Designing an antibody against a nickel-type superoxide dismutase maturation protease

The surface this antibody covers runs from a hydrophobic patch on the target's strands to an arginine on a helix, with acidic residues and loops around them. The target is the nickel-type superoxide dismutase maturation protease from Chloroflexota, and the binder is an antibody Fv. All structures and binding outcomes here come from computed models of the complex, not from measurements.

Target sequence: MEGELPRSGWREMALWLIRRRRLFRVTGDSMTPTLMSGAVVMLDPRAYRSRRPQEDEIVVTRHPRNTGLQIVKRVAAVIESRTESSAPSIGLILASDNAAAGADSRTFGPVGLDLVLGKVVSCLRQ

Starting design: VH: QVQLVQSGAEVKKPGASVKVSCKAFGYTFIGFDIHWVRQAPGQGLEWVGWINPYNGVTNYAQKFQGRVTMTRDTSISTAYMELSRLRSDDTAVYYCARLYGRGRLGFIWGQGTMVTVSS VL: DIQMTQSPSSVSASVGDRVTIACRASESVNYWFNWYQQRPGKAPQLLIYAAILLQSGVPSRFSGSGSGTDFTLTINSLQPEDFATYYCQQEYSDSPTFGGGTKLEIK

Predicted complex (target, then binder):
Amino acid sequence: MEGELPRSGWREMALWLIRRRRLFRVTGDSMTPTLMSGAVVMLDPRAYRSRRPQEDEIVVTRHPRNTGLQIVKRVAAVIESRTESSAPSIGLILASDNAAAGADSRTFGPVGLDLVLGKVVSCLRQ
Amino acid sequence: QVQLVQSGAEVKKPGASVKVSCKAFGYTFIGFDIHWVRQAPGQGLEWVGWINPYNGVTNYAQKFQGRVTMTRDTSISTAYMELSRLRSDDTAVYYCARLYGRGRLGFIWGQGTMVTVSS
Amino acid sequence: DIQMTQSPSSVSASVGDRVTIACRASESVNYWFNWYQQRPGKAPQLLIYAAILLQSGVPSRFSGSGSGTDFTLTINSLQPEDFATYYCQQEYSDSPTFGGGTKLEIK
């Protein structure tokens, strides 16, 4: 199903035990109904070492205006700029699943890959 | 593939109501808001409102407040727009639309439903 | 509501020409901006999303540029099938709005 987040099974638990997954607790209502406030998800911190994020993936990033704050959002678009003097830079247009709650790239603009902490790959519990 | 199929053309008299349906195919219906947009003959696109089919919450353009009602039936993956107290300037093609993805910009459109209001 | 002002309202051009269509938002919409093509008697179809990204299946002669308030759709080397009406749209707010349209006619 498009955009559905699978529940964590035994494989995800095993990956967590060997430090290939991190737990992340969702706060706020910005990702409802996909993720309820208080949900616990599995984060893959290595998901984007060899590939860029894709549209519809759910990511945890640092907030670009308050880097001590971590946020969970969906990738709405991946924009690329190329300059004469550097490698292409990647910006993520991040969106809340619940448009009525929480700030996203409408307010803080594109988010660079350097702020991405990992991909949400499964939900342990809602 | 994602497809939105709308009900057929309607002819109405001023003061009547019309209810247009939009049946969704190829995706999880409750996962995406349904927007309604109209286009009077020879005119541009005018947003009417949206409905969230998961919880039934709606948001209507101010111009249509009090005259439009959007509903859905999740058992048949169908959204509805009802416009009451019709006037001749409500004559238009009415489109339903949804986003290409939850985090993706842009609309996928239904084929449109012509509503003609004449005395 | 965010007002979207499109210019020009119509353009006459020949096959092979380069055409540029502008759209201005009354306030910043960042990258929450799209372009649509509408052929007579048909529903609109998405051309460009996020201001600059080409929708799958759209020919590369179409391109979008801009961010914030000023946006441009460019069609390089017009083809006969490109004669249609073009609309800009913002999705920054919960109440998306459209530009007034630009009708592209064959000369």

Numbering runs sequentially along each chain, not by an antibody scheme. Binder residues are marked VH or VL, and unmarked residues belong to the target.

At the start, VH Arg102 and VH Arg104 in CDR-H3 form salt bridges with Asp97 and Glu55, respectively. The VL loops cover Ile79, Ile93 and Arg106. Each new design is made from the best so far, called the working design, and compared with it.

What happens with VH Y100L, VH L105I and VL Y92W together? VH Tyr100 grazes Glu2, VH Leu105 grazes Ala76, and VL Tyr92 packs against Arg106 and hydrogen-bonds with it. Predicted affinity falls, so the starting design stays. VH Ile105 settles against Ala76, but VL Trp92 loses tyrosine's bond to the Arg106 backbone, and CDR-L1 loses contacts too. The larger ring may disturb its neighbours.

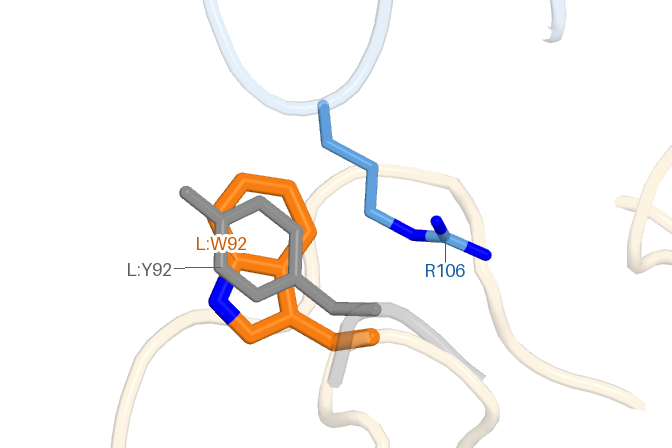
VL Y92W beside Arg106, with the old side chain in gray, the new one in orange and the target in blue. Throughout, dashed lines are the polar contacts of just the one model drawn; the description keeps to bonds found in a majority of the models.

How about VH G26I, VL W32F and VL Y92F? VH Gly26 has no stable contact, VL Trp32 lies against Ile93, Ala95 and Arg106, and VL Tyr92 holds Arg106. Predicted affinity rises, and this becomes the working design. VL Phe32 meets Ile93, Ser105 and Arg106, VL Phe92 keeps its packing and its own backbone's bond to Arg106, and VH Thr28 gains a hydrogen bond to Glu4. Smaller rings may fit better here, though no single change can take the credit.

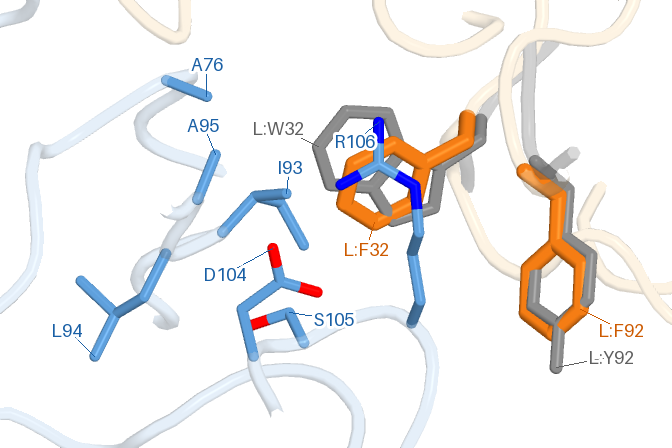
VL W32F and VL Y92F near Ile93, Ala95, Ser105 and Arg106.

Is there room for VH G103Y, where glycine lightly brushes Arg74, Ala76 and Ala95 through Asp97? Predicted affinity falls, and glycine stays. The tyrosine rests against Ser96 and Asp97 and bonds to the Asp97 backbone, while VH Thr28 loses its bond to Glu4. The added contacts do not explain the fall; the loop may need glycine's small size or flexibility.

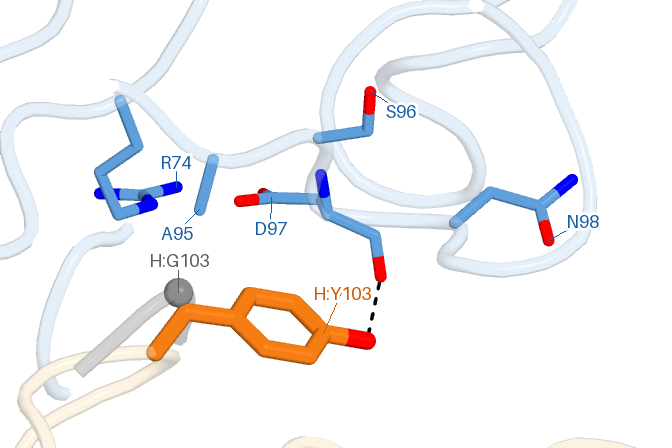
VH G103Y among Arg74, Ala95, Ser96 and Asp97.

What do VH T28Y and VL Y49H do? VH Thr28 hydrogen-bonds to Glu4, and the framework residue VL Tyr49 both bonds to and packs against Glu55. Predicted affinity holds about level, and neither change is kept. VH Tyr28 trades the bond for packing on Glu4, while VL His49 preserves both interactions with Glu55, probably because it is also a ring that can donate a hydrogen bond.

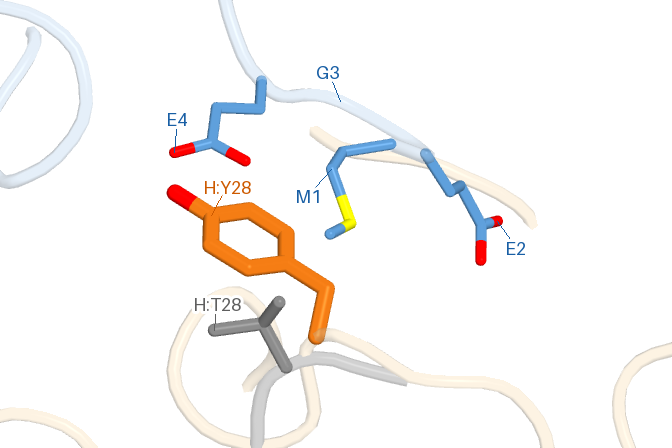
VH T28Y beside the target's Met1 through Glu4.

What follows from VH R102W with VL F92E? VH Arg102 forms a salt bridge with Glu4, bonds to Thr34 and Arg74, and lies against Arg74 and Asp97, while VL Phe92 holds Arg106. Predicted affinity falls sharply, and both changes are dropped. The model cannot place the antibody reliably, so there are no contacts to show which change is responsible.

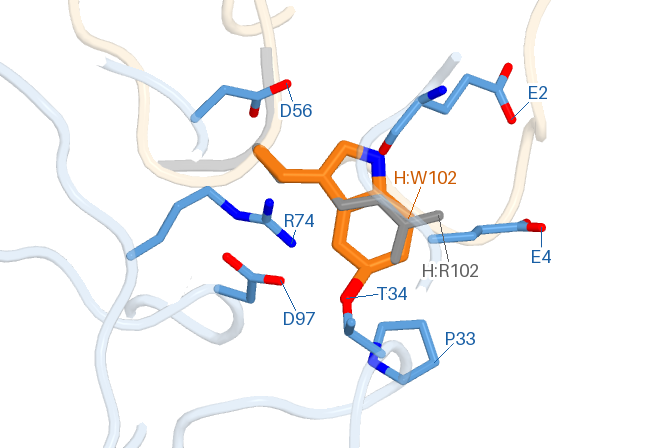
VH R102W with Glu4, Thr34, Arg74 and Asp97.

What comes of VH Y100K alone, where tyrosine only grazes Glu2? Predicted affinity rises, and lysine joins the working design. It too only grazes Glu2, and VH Thr28 loses its bond to Glu4, so direct contacts do not explain the gain. A positive charge may suit the nearby acidic surface, since electrostatic attraction acts at a distance.

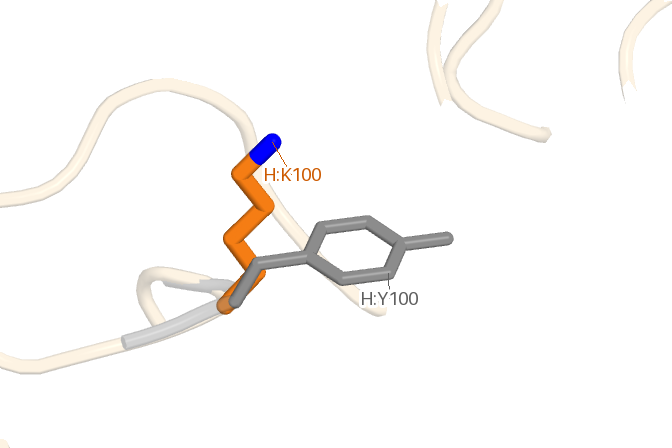
VH Y100K, with no target residue near enough to draw.

How do VH R102W, VH R104K and VL L53H fare together? VH Arg102 bonds to Thr34 and Arg74, VH Arg104 pairs with Glu55, and VL Leu53 skims Glu55 and Ala77 through Ile79. There is a large fall in predicted affinity, and the working design stands. VH Trp102 lies across Glu2, Gly3, Pro33 and Asp97 but loses the Thr34 bond, and VH Tyr54 leaves Pro33. VH Lys104 pairs with Glu2 and Asp56, and VL His53 bonds to the Val78 backbone. Losing the arginines' polar contacts is a plausible cause.

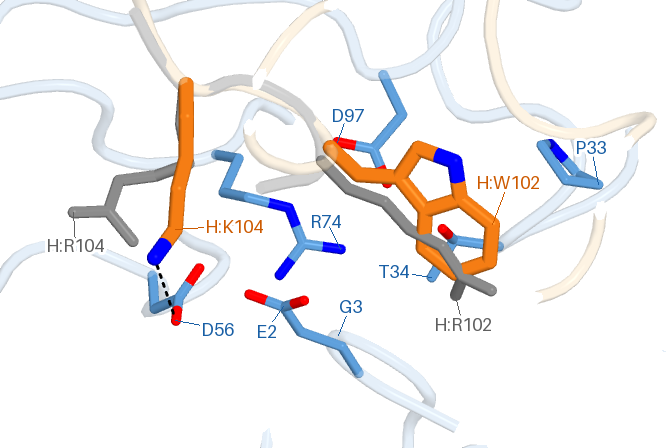
VH R102W and VH R104K near Glu2, Pro33, Thr34, Asp56 and Asp97.

What about VH F32Y, VL Y31V and VL I52F? VH Phe32 rests on Glu2, VL Tyr31 spans Ile79, Ile93 and Pro110, and VL Ile52 touches Ile79. Predicted affinity falls, so none is kept. VH Tyr32 bonds to Glu2 and VL Phe52 still meets Ile79, but VL Val31 reaches only Ile93. The Glu55 salt bridge passes from VH Arg104 to VH Lys100, and bonds to Arg74 and Ser105 disappear. Valine may be too short to cover the hydrophobic patch.

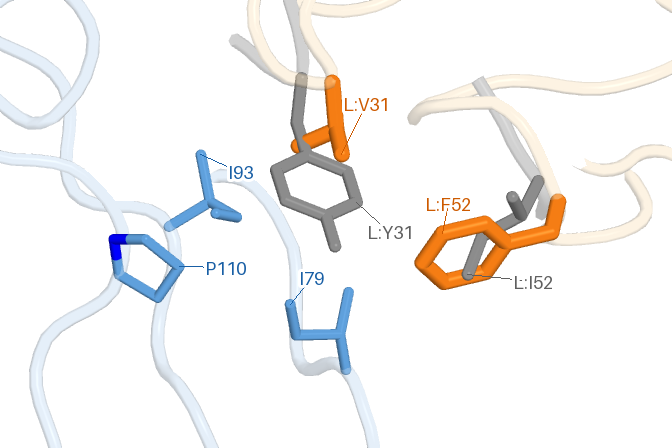
VL Y31V and VL I52F with Ile79, Ile93 and Pro110.

Where do VH I30F and VL F32E lead? VH Ile30 brushes Pro33, and VL Phe32 sits against Ile93, Ser105 and Arg106. Predicted affinity falls steeply, and the pair is discarded. No dependable arrangement of the complex emerges. Burying a carboxylate beside Ile93 could cost more than attraction to Arg106 repays, though the VH change may also contribute.

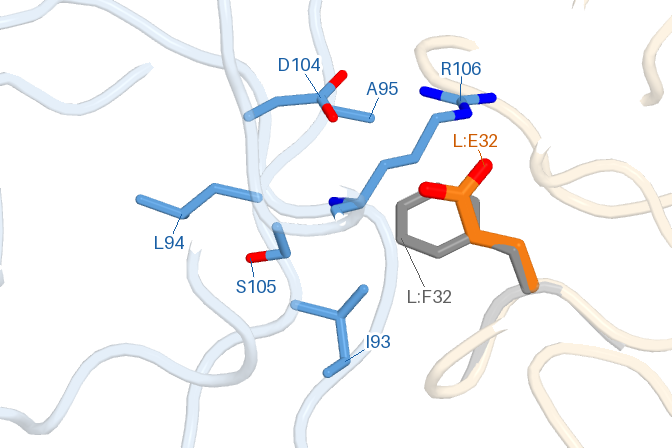
VL F32E laid onto the earlier design's pose, near Ile93, Ser105 and Arg106.

What does VH T28Y do alone, now that the threonine has no stable contact? Predicted affinity is essentially unchanged, and threonine stays. The tyrosine lies against Glu2 and Gly3, VH Leu105 meets Ala76, and VH Lys100 replaces VH Arg104 as the partner of Glu55. Extra packing on the target's possibly mobile N-terminus seems to be worth little.

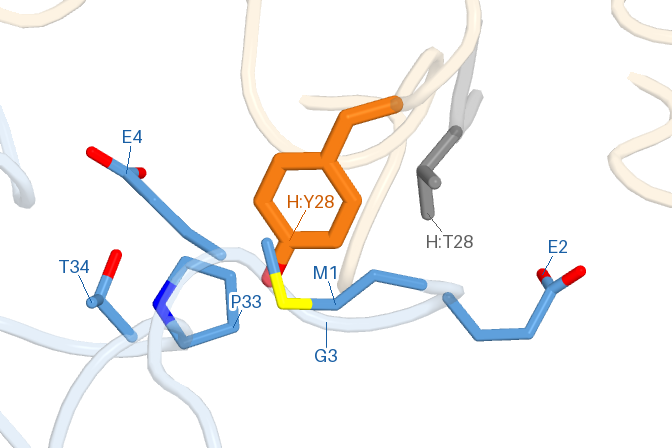
VH T28Y with Met1 through Glu4, Pro33 and Thr34.

How does the interface respond to VL N30Y and VL Y49L? VL Asn30 hydrogen-bonds to the backbone of Ser105 and Arg106, and VL Tyr49 bonds to and packs against Glu55. Predicted affinity falls a long way, and both original residues remain. VL Tyr30 rests on Gly109 instead, VL Leu49 scarcely reaches Glu55, and VH Arg102 loses its bond to Arg74. Each change removes hydrogen bonding that the new packing apparently cannot replace.

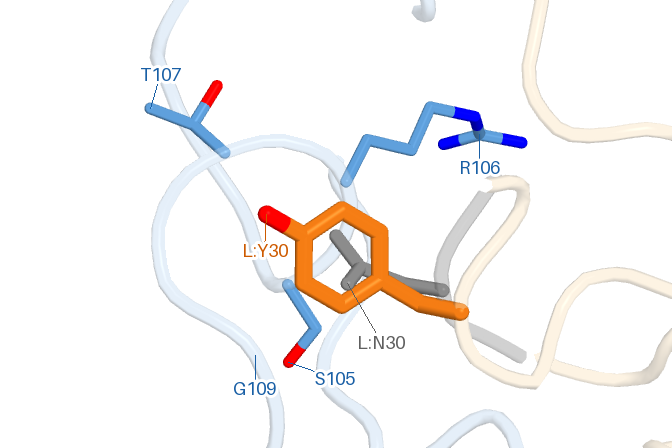
VL N30Y beside Ser105, Arg106, Thr107 and Gly109.

What results from VH F32Y, VH K100W and VL F32W? VH Phe32 lies on Glu2, VH Lys100 grazes it, and VL Phe32 contacts Ile93, Ser105 and Arg106. Predicted affinity falls, leaving the working design as it is. VH Tyr32 only brushes Glu2, and VH Trp100 finds no lasting partner. VL Trp32 adds Ala95, but VL Asn30 loses its bond to Ser105. Either the lost charge or the bulkier rings could be responsible.

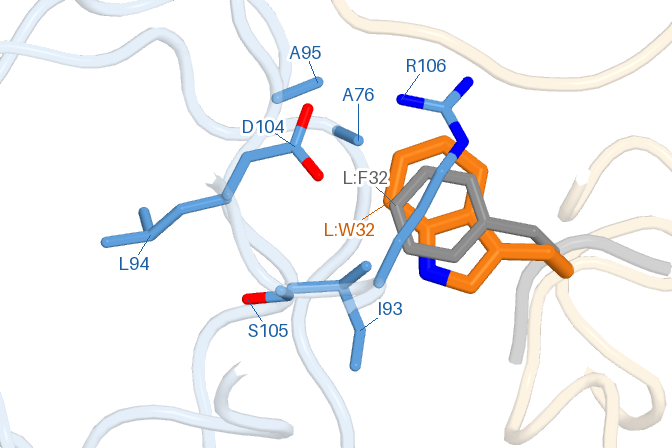
VL F32W near Ile93, Ala95, Ser105 and Arg106.

And VH F32P with VL L53H? VH Phe32 rests on Glu2, while VL Leu53 skims Glu55 and Ala77 through Ile79. Predicted affinity rises, and both changes enter the working design. VH Pro32 makes no stable contact, VL His53 bonds to the Val78 backbone, and VH Arg102 and VH Leu105 gain packing on Pro33 and Ala76, respectively. Histidine may satisfy an exposed backbone group on the strand, and proline may help position CDR-H3, but their effects cannot be separated.

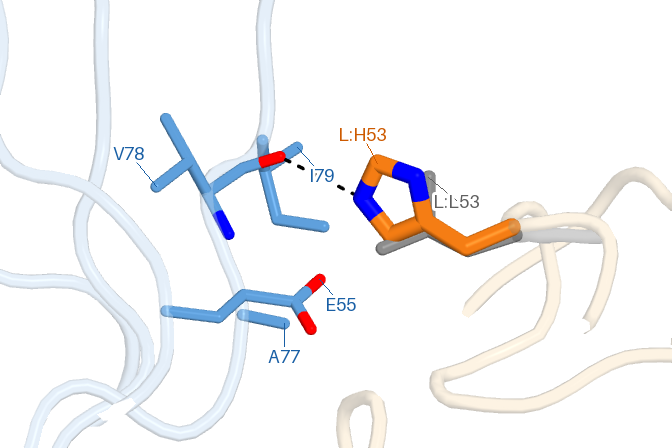
VL L53H with Glu55, Ala77, Val78 and Ile79.

What is the effect of VH K100D, VL H53L and VL F92Y? VH Lys100 now has no stable contact, VL His53 bonds to Val78, and VL Phe92 holds Arg106. Predicted affinity falls sharply, and all are set aside. VH Asp100 also lacks a partner, VL Leu53 swaps the bond for packing on Ile79, and VL Tyr92 keeps the Arg106 contacts. The salt bridge from VH Arg98 to Glu2 disappears. A negative charge near an acidic surface and the missing Val78 bond may both matter.

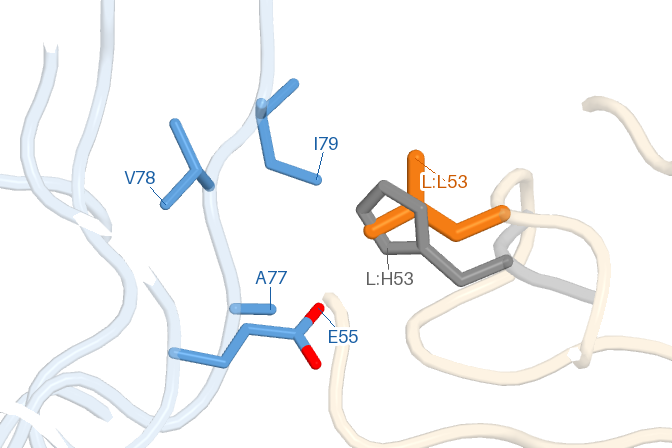
VL H53L with Glu55, Ala77, Val78 and Ile79.

How do VH T28N and VH R102T compare with the working design? VH Thr28 brushes Glu2 and Glu4, while VH Arg102 lies against Pro33, bonds to Thr34 and Arg74, and forms a salt bridge with Asp97. Predicted affinity falls, and neither is adopted. VH Asn28 has no lasting contact, and VH Arg98 loses Glu2. VH Thr102 keeps its backbone bond to Arg74 and touches Asp97, but probably lacks the reach and charge to do arginine's other jobs.

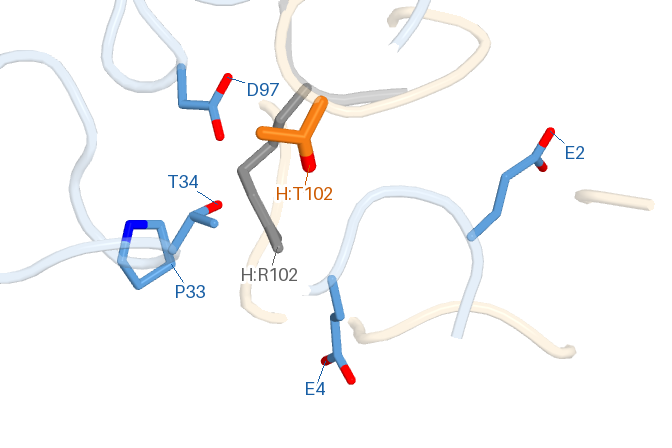
VH R102T near Pro33, Thr34 and Asp97.

What if VH Y27M, VH R102Y and VL A50Y are combined? VH Tyr27 grazes Met1, VH Arg102 engages Pro33, Thr34, Arg74 and Asp97, and VL Ala50 lightly touches Ala77 and Ile79. The fall in predicted affinity is large, and nothing is carried forward. The modelled complex is too uncertain to read contacts from. Loss of the arginine and crowding at VL position 50 are both possible causes.

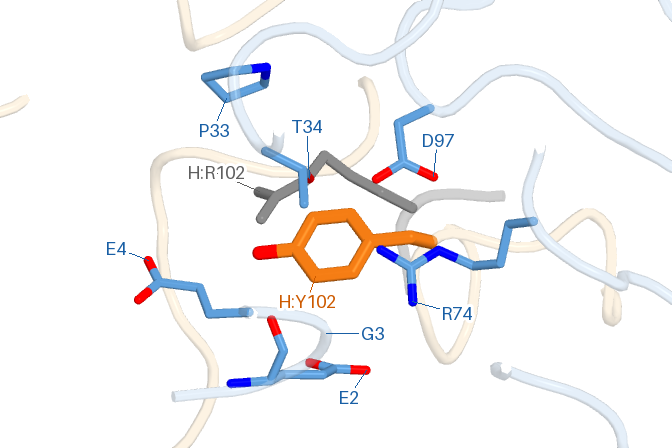
VH R102Y laid onto the earlier design's pose, near Pro33, Thr34, Arg74 and Asp97.

What does VL E91L do, given that the glutamate bonds to Arg106 through its own backbone? Predicted affinity falls steeply, so glutamate stays. Leucine only grazes Arg106, VH Arg104 loses its salt bridge, and VH Arg102 loses its Pro33 packing and Arg74 bond while gaining a bond to Glu2. The acidic side chain may help hold CDR-L3 and the basic CDR-H3 in position, which would explain why even a backbone contact depends on it.

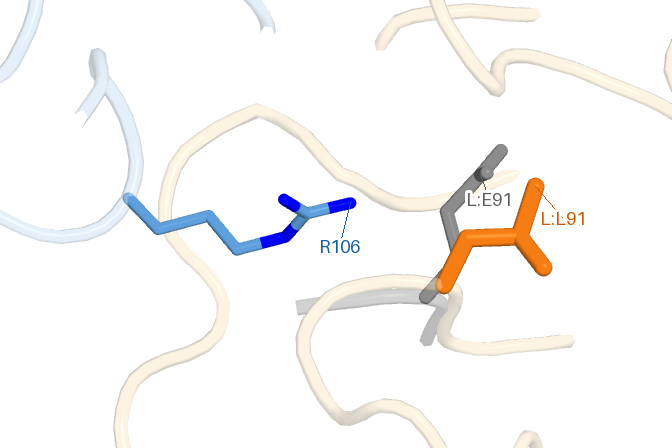
VL E91L beside Arg106.

The best design overall carries VH G26I, F32P and Y100K with VL W32F, L53H and Y92F. Its predicted affinity is far above that of the start, and its interface is modelled with confidence.

Final design: VH: QVQLVQSGAEVKKPGASVKVSCKAFIYTFIGPDIHWVRQAPGQGLEWVGWINPYNGVTNYAQKFQGRVTMTRDTSISTAYMELSRLRSDDTAVYYCARLKGRGRLGFIWGQGTMVTVSS VL: DIQMTQSPSSVSASVGDRVTIACRASESVNYFFNWYQQRPGKAPQLLIYAAIHLQSGVPSRFSGSGSGTDFTLTINSLQPEDFATYYCQQEFSDSPTFGGGTKLEIK

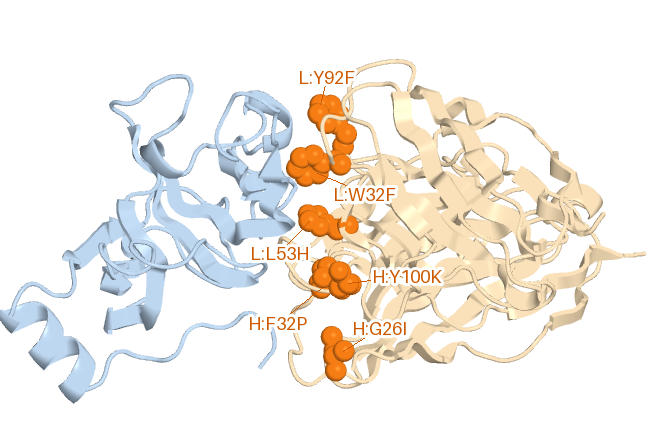
The whole final complex, with the target in pale blue, the binder in pale orange and side chains that differ from the start as orange spheres.

What, then, does this target want from a binder? The predictions favor aromatic and hydrophobic cover over Ile79, Ile93 and the side chain of Arg106, supplied by VL Tyr31, VL Ile52, VL Phe32 and VL Phe92. Around that patch they favor polar residues: VL Asn30 for the backbone of Ser105 and Arg106, VL His53 for the backbone of Val78, VL Glu91 beside Arg106, and a hydrogen-bonding ring at VL position 49 for Glu55.

In CDR-H3 they favor positive charge, with VH Arg98 facing Glu2, VH Arg102 reaching Thr34 and Asp97, VH Arg104 facing Glu55, and VH Lys100 nearby. Single changes give the clearest support to VH Lys100, VH Gly103 and VL Glu91; most other preferences are inferred from combined changes or modelled contacts. The predictions disfavor designs that replace VH Arg102 or VL Glu91, add bulk at VH position 103, put acids at VH position 100 or VL positions 32 and 92, or give up the hydrogen bonds at VL positions 30 and 49.